Replacements in a minibinder against a DUF3168 domain-containing protein

The target is a DUF3168 domain-containing protein, possibly a single domain of it: MQNAKDTFYTTLRDRLAAVNPARTIVVRGVTRPAVLVEENELPSDAVPVDAFRLRWVGLKADPNGAQPLVTMSCEIRYATDGNSGNGGMDRGRLLAGMDAELASAVSEHPRSAVKMSYSAAPPVAMGTNVFWGDVAFSAAATTGERLERVATVEVFCYQEAGEL

The starting binder has 79 residues: LDVSKLKLPKGAKVRLISETDKSVILAVEYLGHRFFLFVDKEGVSYYNPAPPKKPISKRDARKVEKFMASLAKQVLELS

Structure prediction before any mutation:
Amino acid sequence: MQNAKDTFYTTLRDRLAAVNPARTIVVRGVTRPAVLVEENELPSDAVPVDAFRLRWVGLKADPNGAQPLVTMSCEIRYATDGNSGNGGMDRGRLLAGMDAELASAVSEHPRSAVKMSYSAAPPVAMGTNVFWGDVAFSAAATTGERLERVATVEVFCYQEAGEL
Amino acid sequence: LDVSKLKLPKGAKVRLISETDKSVILAVEYLGHRFFLFVDKEGVSYYNPAPPKKPISKRDARKVEKFMASLAKQVLELS
């Protein structure tokens, strides 16, 4: 199901970059949209501020004739320290801004994308699409001077023959 | 949502994919076709999970439309 995870990540990353092109991070000397996948980013020990970090936390497969229905849970973690010019007093507003960006990207129609195989260069379209539900937001949490949130998206598709 | 309380036509299969305070998503099989049905307070929509290999017949499309409307109404009543 790695292709479905990569498809969702790429779609969400591109939509978030369109919503706020200024939200970037520098990784290994390269400026990119501030959207990370925890299992792909090494080392990944600290939660970066002002960026979205994806973590795949669950997979359920439900057999259905020739193709299983697969549901995958994606946690999206993000945090802010606020602006130093305001002594961090604007953390709530900055977190709410990230909430709005994420909600906009996840709810943008279509809430689907063509499943892509990234083992090919360039990536090739597969025989099924990837779909997802609404974003669900947890309560914000304070960790020292940092304000954090975890959002969750359920991502689902049918598993294709021979798909990992 | 308790999917076992849904009234289904013969041969239909329905499974709950996701339920939030805002929306319900169901996997639906009917008349040899697969759909994802999205039900929220802004509307009801359904989609094919893959590009169709051949178009659904007008007769079957009408039956699917009636079933999806019935299913959405039941979901809203049970939620």

All structures and outcomes here are computed predictions, with no measurement behind them.

If we introduce Arg15→Lys + Asn48→Asp into the starting binder, the prediction is tighter binding. Arg15, on the binder's first strand, forms a salt bridge with target Asp62, touches Asn64 and Leu69, and hydrogen-bonds to Tyr158. Lysine keeps the positive charge and the salt bridge but contacts only Asp62. On the fourth strand, binder residue 48 grazes target Phe131 both before and after. These contacts do not explain the gain, and this mutant cannot tell the two replacements apart. Both are carried forward in the incumbent, the best design so far.

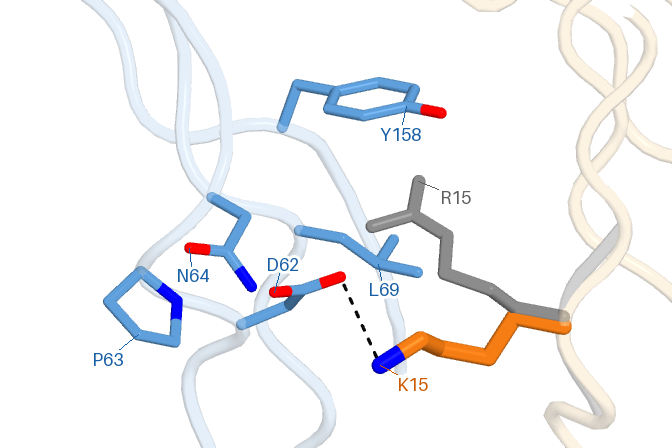
Arg15→Lys near target Asp62, Asn64, Leu69 and Tyr158, with the old side chain gray, the new one orange and target residues blue. Throughout, dashed lines are the polar contacts of just the one model drawn; only those that persist from model to model count as bonds in the text.

According to the prediction, Lys53→Phe makes the binder much worse at holding the target. Lys53 lies in a binder loop and has no stable target contact, yet the mutant cannot be placed on the target reliably. Exchanging a flexible, charged side chain for an oily ring may disturb the loop, though the contacts offer no explanation. Lys53 stays.

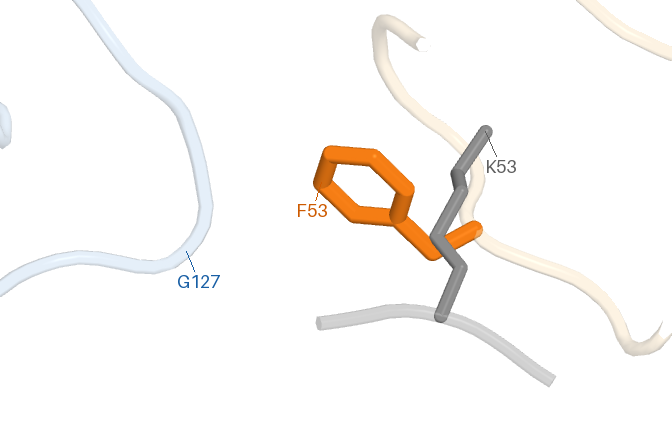
Lys53→Phe near target Gly127, with the mutant laid onto the earlier design's pose.

Against the incumbent, Ala27→Pro + Asp48→Glu likely loses on binding by a wide margin. On the binder's second strand, Ala27 only brushes target Leu69 and Tyr158, while proline sits against Leu69. Glu48 comes with a backbone hydrogen bond to target Asn129. Other contacts appear too, but binder Lys15 stops resting against target Asp62, and binder Phe38 leaves target Phe156. Proline lacks the backbone NH used in strand pairing and may distort the sheet, although either replacement could be responsible. Neither is kept.

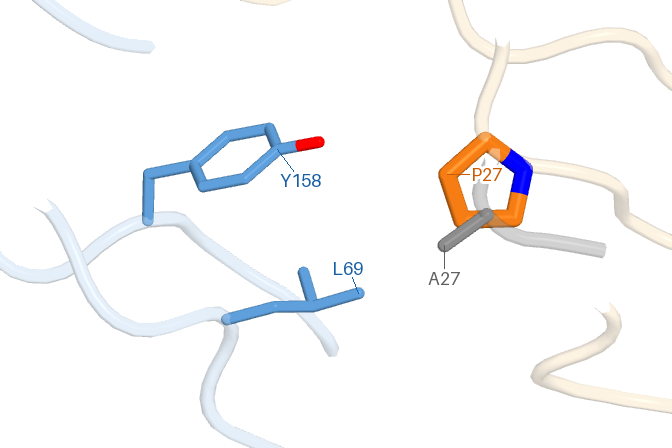
Ala27→Pro beside target Leu69 and Tyr158.

Ile25→Leu + Arg34→Gln yields a binder that is predicted to grip the target far less firmly than the incumbent. Ile25, on the binder's second strand, rests against target Phe156. Arg34, on the third, hydrogen-bonds to target Gln67 and lies along Tyr158. The mutant has no dependable placement, so its contacts are unknown. Leucine branches differently from isoleucine, and glutamine has neither arginine's reach nor its charge, so either could matter. Both are dropped.

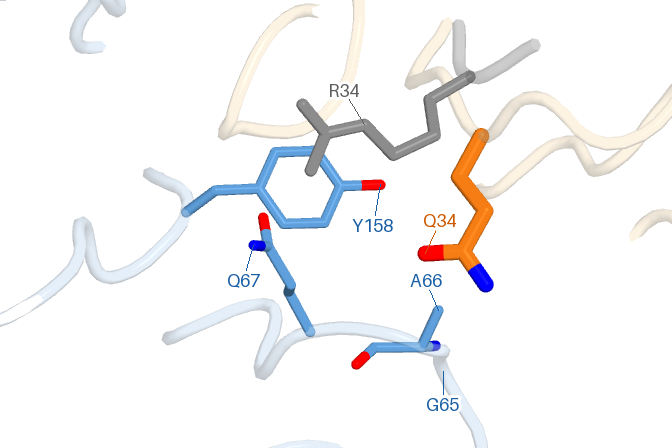
Arg34→Gln near target Gln67 and Tyr158.

The modelled interaction made by the Arg34→Tyr mutant loses strength against the incumbent. Tyrosine still touches target Gln67 and Tyr158, but the hydrogen bond to Gln67 is gone. The binder shifts, gaining contacts with target Leu69, Tyr158 and His109, while its own Lys15, Phe38 and Tyr47 each lose packing. A rigid ring seems a poor substitute for a long, flexible hydrogen-bond donor here, and Arg34 remains.

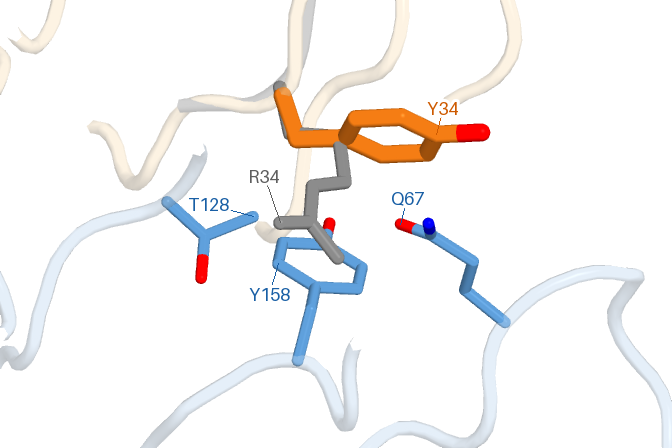
Arg34→Tyr near target Gln67, Thr128 and Tyr158, with the old binder laid onto the new pose.

Once Phe36→Leu is made, the binder is expected to grip the target far more loosely than the incumbent does. Phe36, on the binder's third strand, fits into a hydrophobic patch formed by target Leu69, Phe131, Phe156 and Tyr158. Leucine no longer reaches Phe156. The binder also moves, making new contacts with target Asp134 and Phe156 but breaking the hydrogen bond from its Arg34 to target Gln67. This largely aromatic patch probably needs the breadth of a ring, and Phe36 is retained.

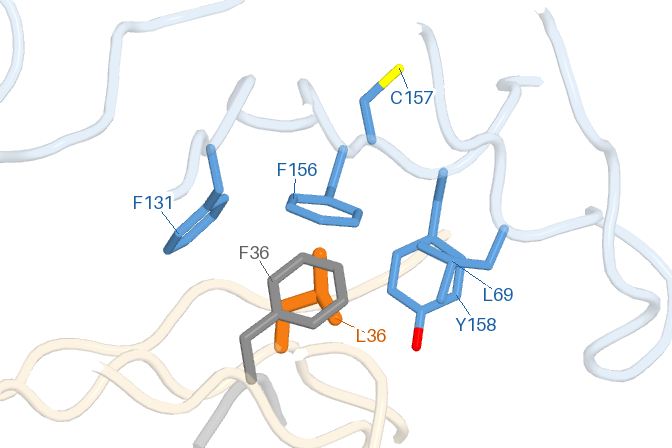
Phe36→Leu among target Leu69, Phe131, Phe156 and Tyr158.

If we introduce Lys15→Ile + Ile25→Phe, what we see in the model is much looser binding. Isoleucine cannot make the salt bridge from binder position 15 to target Asp62, and phenylalanine adds bulk where binder Ile25 meets target Phe156. No credible bound arrangement emerges, so lost charge and crowding both remain possible causes. The incumbent stands.

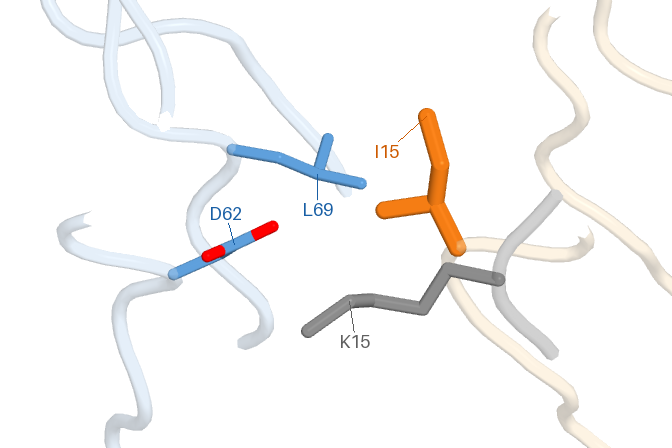
Lys15→Ile near target Asp62 and Leu69.

According to the prediction, Pro51→Asp makes the binder better at holding the target. Pro51, in the loop after the binder's fourth strand, presses against target Asn129, whereas aspartate only skims Gly127 and Thr128. Binder Ile25, Phe38 and Tyr46 gain contacts with target Phe131, Asp134 and His109, respectively. Meanwhile, binder Phe38 leaves target Phe156, binder Tyr47 leaves target Phe131, and binder Pro49 loses its backbone-to-backbone bond with target Asn129. Since aspartate itself touches so little, the benefit may come from a less constrained loop letting the interface resettle. This mutant becomes the incumbent.

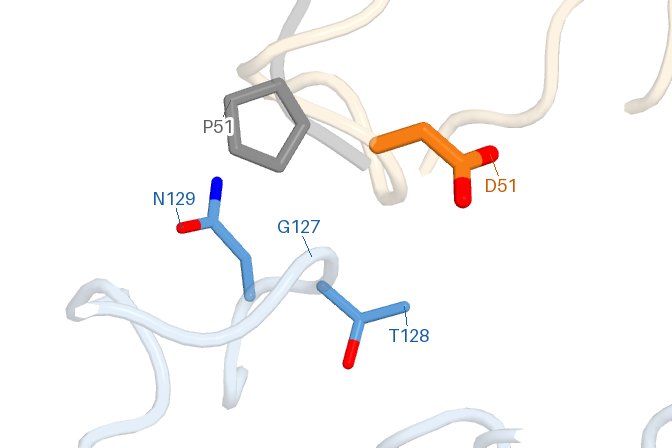
Pro51→Asp beside target Gly127, Thr128 and Asn129.

Against the new incumbent, Asp48→Asn likely loses on binding. Binder Asp48 now sits against target Ser112 and hydrogen-bonds to it. Asparagine, the starting residue, keeps that bond and leans on target Phe131 instead. The two side chains are nearly the same shape, which suggests that the negative charge helps, perhaps because target Arg111 is nearby, although no salt bridge is seen. Asp48 is kept.

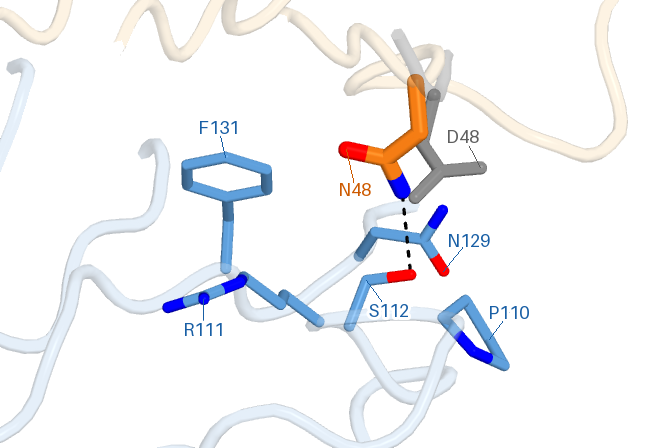
Asp48→Asn near target Arg111, Ser112 and Phe131.

Arg34→Glu + Phe38→Ala yields a binder whose computed grip on the target is far less firm than the incumbent's. Glutamate reverses the charge of the binder residue that engages target Gln67 and Tyr158. Further along the same strand, alanine removes the ring that lies against target Arg111 and Asp134. The model finds no convincing way to seat this mutant, and the loss cannot be divided between the replacements. Neither goes forward.

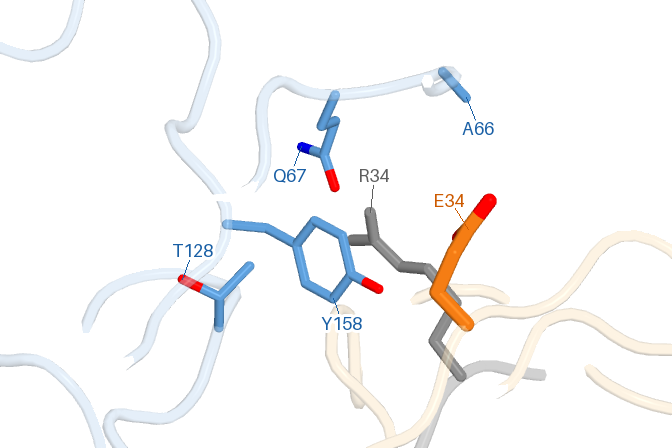
Arg34→Glu near target Gln67, Thr128 and Tyr158.

The predicted interaction made by the Asp40→Phe mutant gains strength over the incumbent. Asp40, on the binder's third strand, has no lasting target contact, but phenylalanine lies against target Arg111. An aromatic face suits arginine's long chain and flat, charged tip, which may account for the gain. Binder Thr20 also picks up a hydrogen bond to target Asp134, while binder Phe38 leaves that residue and binder Ile25 and Tyr46 leave target Phe131. This mutant takes over as the incumbent.

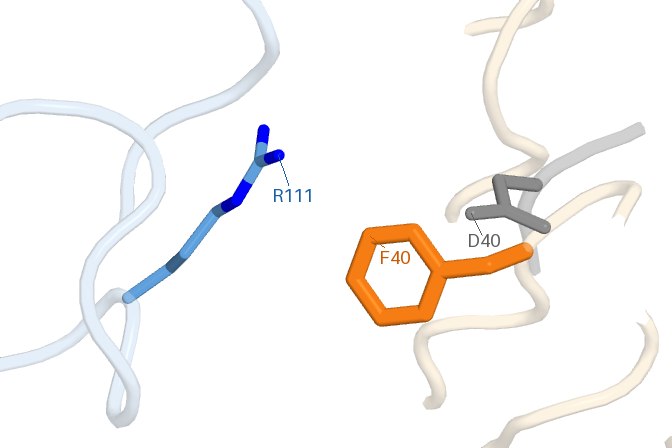
Asp40→Phe beside target Arg111.

Once Ile25→Ala is made, the binder is predicted to grip the target more loosely than the incumbent does. Isoleucine fits against target Phe156, which alanine's methyl group scarcely reaches. Binder Thr20 moves closer against target Asp134, but this apparently does not make up for the lost hydrophobic contact. Ile25 stays.

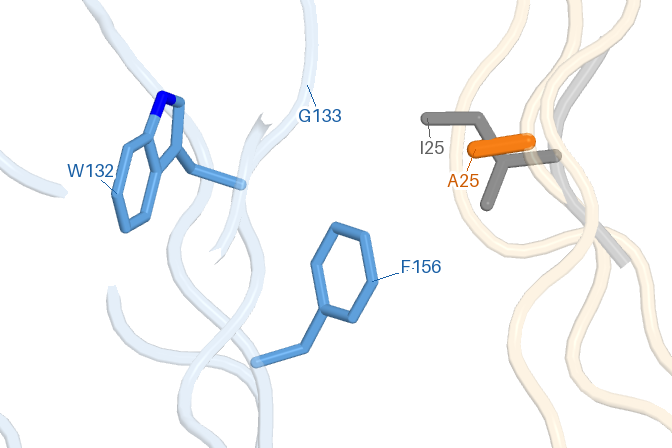
Ile25→Ala near target Trp132, Gly133 and Phe156.

If we introduce Tyr46→His, the expected result is looser binding. Tyr46, on the binder's fourth strand, rests on target His109 and hydrogen-bonds to the backbone of Arg111. The shorter histidine misses that bond and hardly meets His109. Binder Phe38 regains target Phe156, but binder Pro49, Pro52 and Lys53 lose contacts with target Asn129, Thr128 and Ala125, respectively. Tyrosine's reach may therefore help hold the following loop in place, and it is retained.

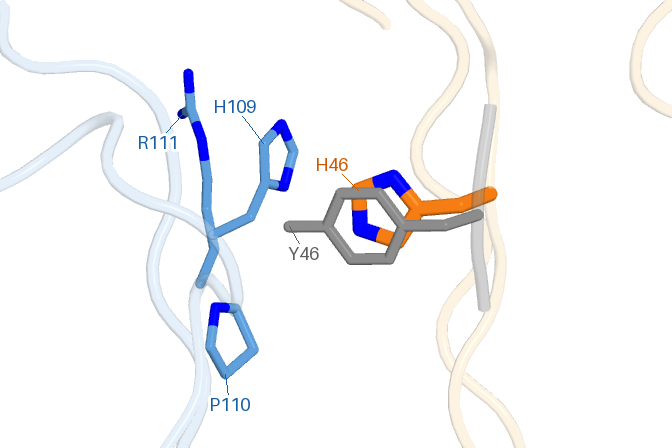
Tyr46→His near target His109, Pro110 and Arg111.

According to the prediction, Phe36→Lys + Asp51→Ala makes the binder much worse at holding the target. Lysine puts a charge where the binder's ring fills the target's hydrophobic patch, and alanine replaces a loop residue that only grazes target Gly127 and Thr128. The mutant has no reliable placement. Given the result with leucine, position 36 is the likelier cause, though the two replacements are not separated here. Both are discarded.

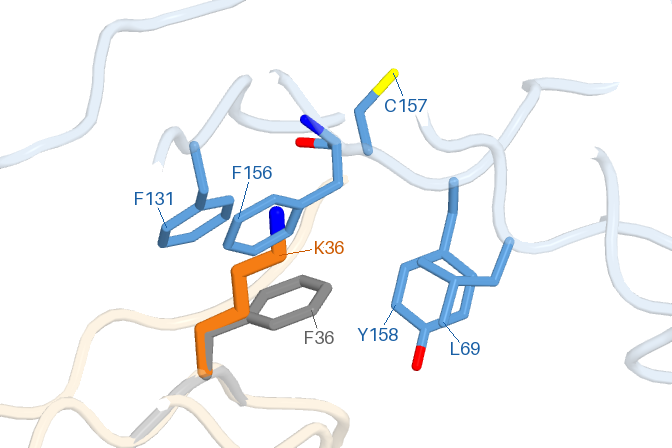
Phe36→Lys among target Leu69, Phe131, Phe156 and Tyr158, with the mutant laid onto the earlier design's pose.

Against the incumbent, Asp48→Val likely loses heavily on binding. Valine keeps the contact with target Phe131 but cannot hydrogen-bond to Ser112. Binder Tyr46 and Pro49 also lose their hydrogen bonds to target Arg111 and Asn129, and binder Phe38 moves from target Phe131 to Phe156. Asparagine removes the charge, while valine removes the hydrogen bond as well and costs more, which suggests that both features matter. Asp48 remains.

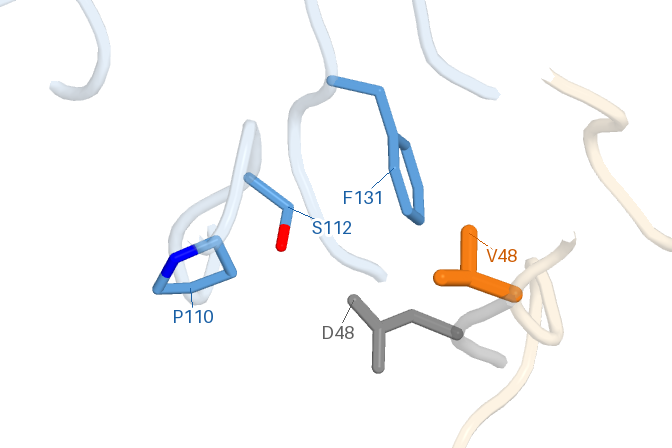
Asp48→Val near target Pro110, Ser112 and Phe131.

Ile25→Phe yields a binder that is modelled to grip the target less firmly than the incumbent. The ring keeps isoleucine's contact with target Phe156 and extends to Phe131 and Trp132, but binder Phe36 loses Phe156. The added bulk may spoil the fit of that neighbouring ring. Since alanine also fares worse, the position seems suited to a medium-sized hydrophobic side chain, and Ile25 is kept.

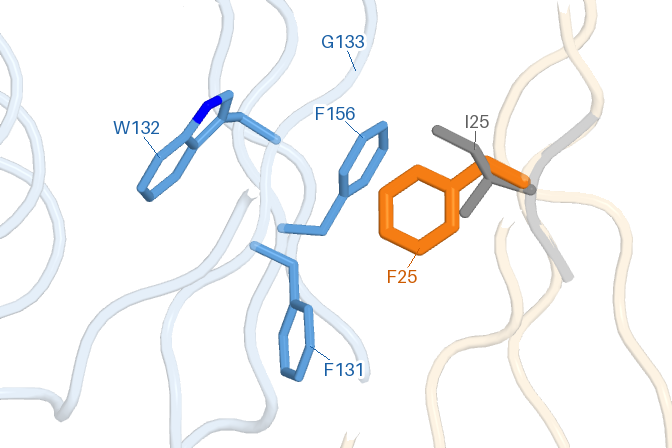
Ile25→Phe near target Phe131, Trp132 and Phe156.

The best design overall carries Arg15→Lys + Asp40→Phe + Asn48→Asp + Pro51→Asp. It has a confidently modelled interface and is predicted to bind far better than the starting binder.

Its sequence is: LDVSKLKLPKGAKVKLISETDKSVILAVEYLGHRFFLFVFKEGVSYYDPADPKKPISKRDARKVEKFMASLAKQVLELS

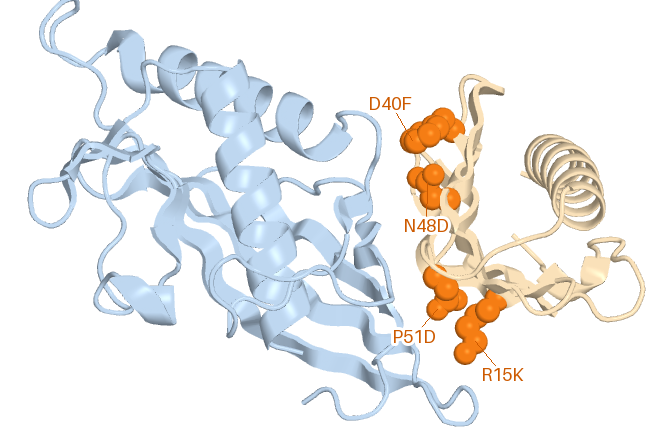
The whole final complex, with the target pale blue, the binder pale orange and side chains that differ from the start as orange spheres.

The predictions favor a binder that covers target Leu69, Phe131, Phe156 and Tyr158 with an aromatic ring at position 36, flanked by isoleucines at 17 and 25 against Phe156. Rings at binder positions 38 and 40 lie against target Arg111. Around this core, the favored polar contacts run from binder Arg34 to target Gln67, from binder Tyr46 to the backbone of target Arg111, and from binder Asp48 to target Ser112. Binder Lys15 pairs with target Asp62, and binder Thr20 and Ser23 bond to target Asp134, although none of these is tested alone. In the binder's loop along target Ala125 to Asn129, aspartate is preferred to proline at 51, and lysine to phenylalanine at 53.

The predictions argue against shrinking the ring at binder position 36, making 25 much smaller or larger, replacing Arg34 with a ring, shortening Tyr46, or removing the charge at 48. Proline at 27 and a charge at 36 are also suspect, though each appears only alongside another replacement.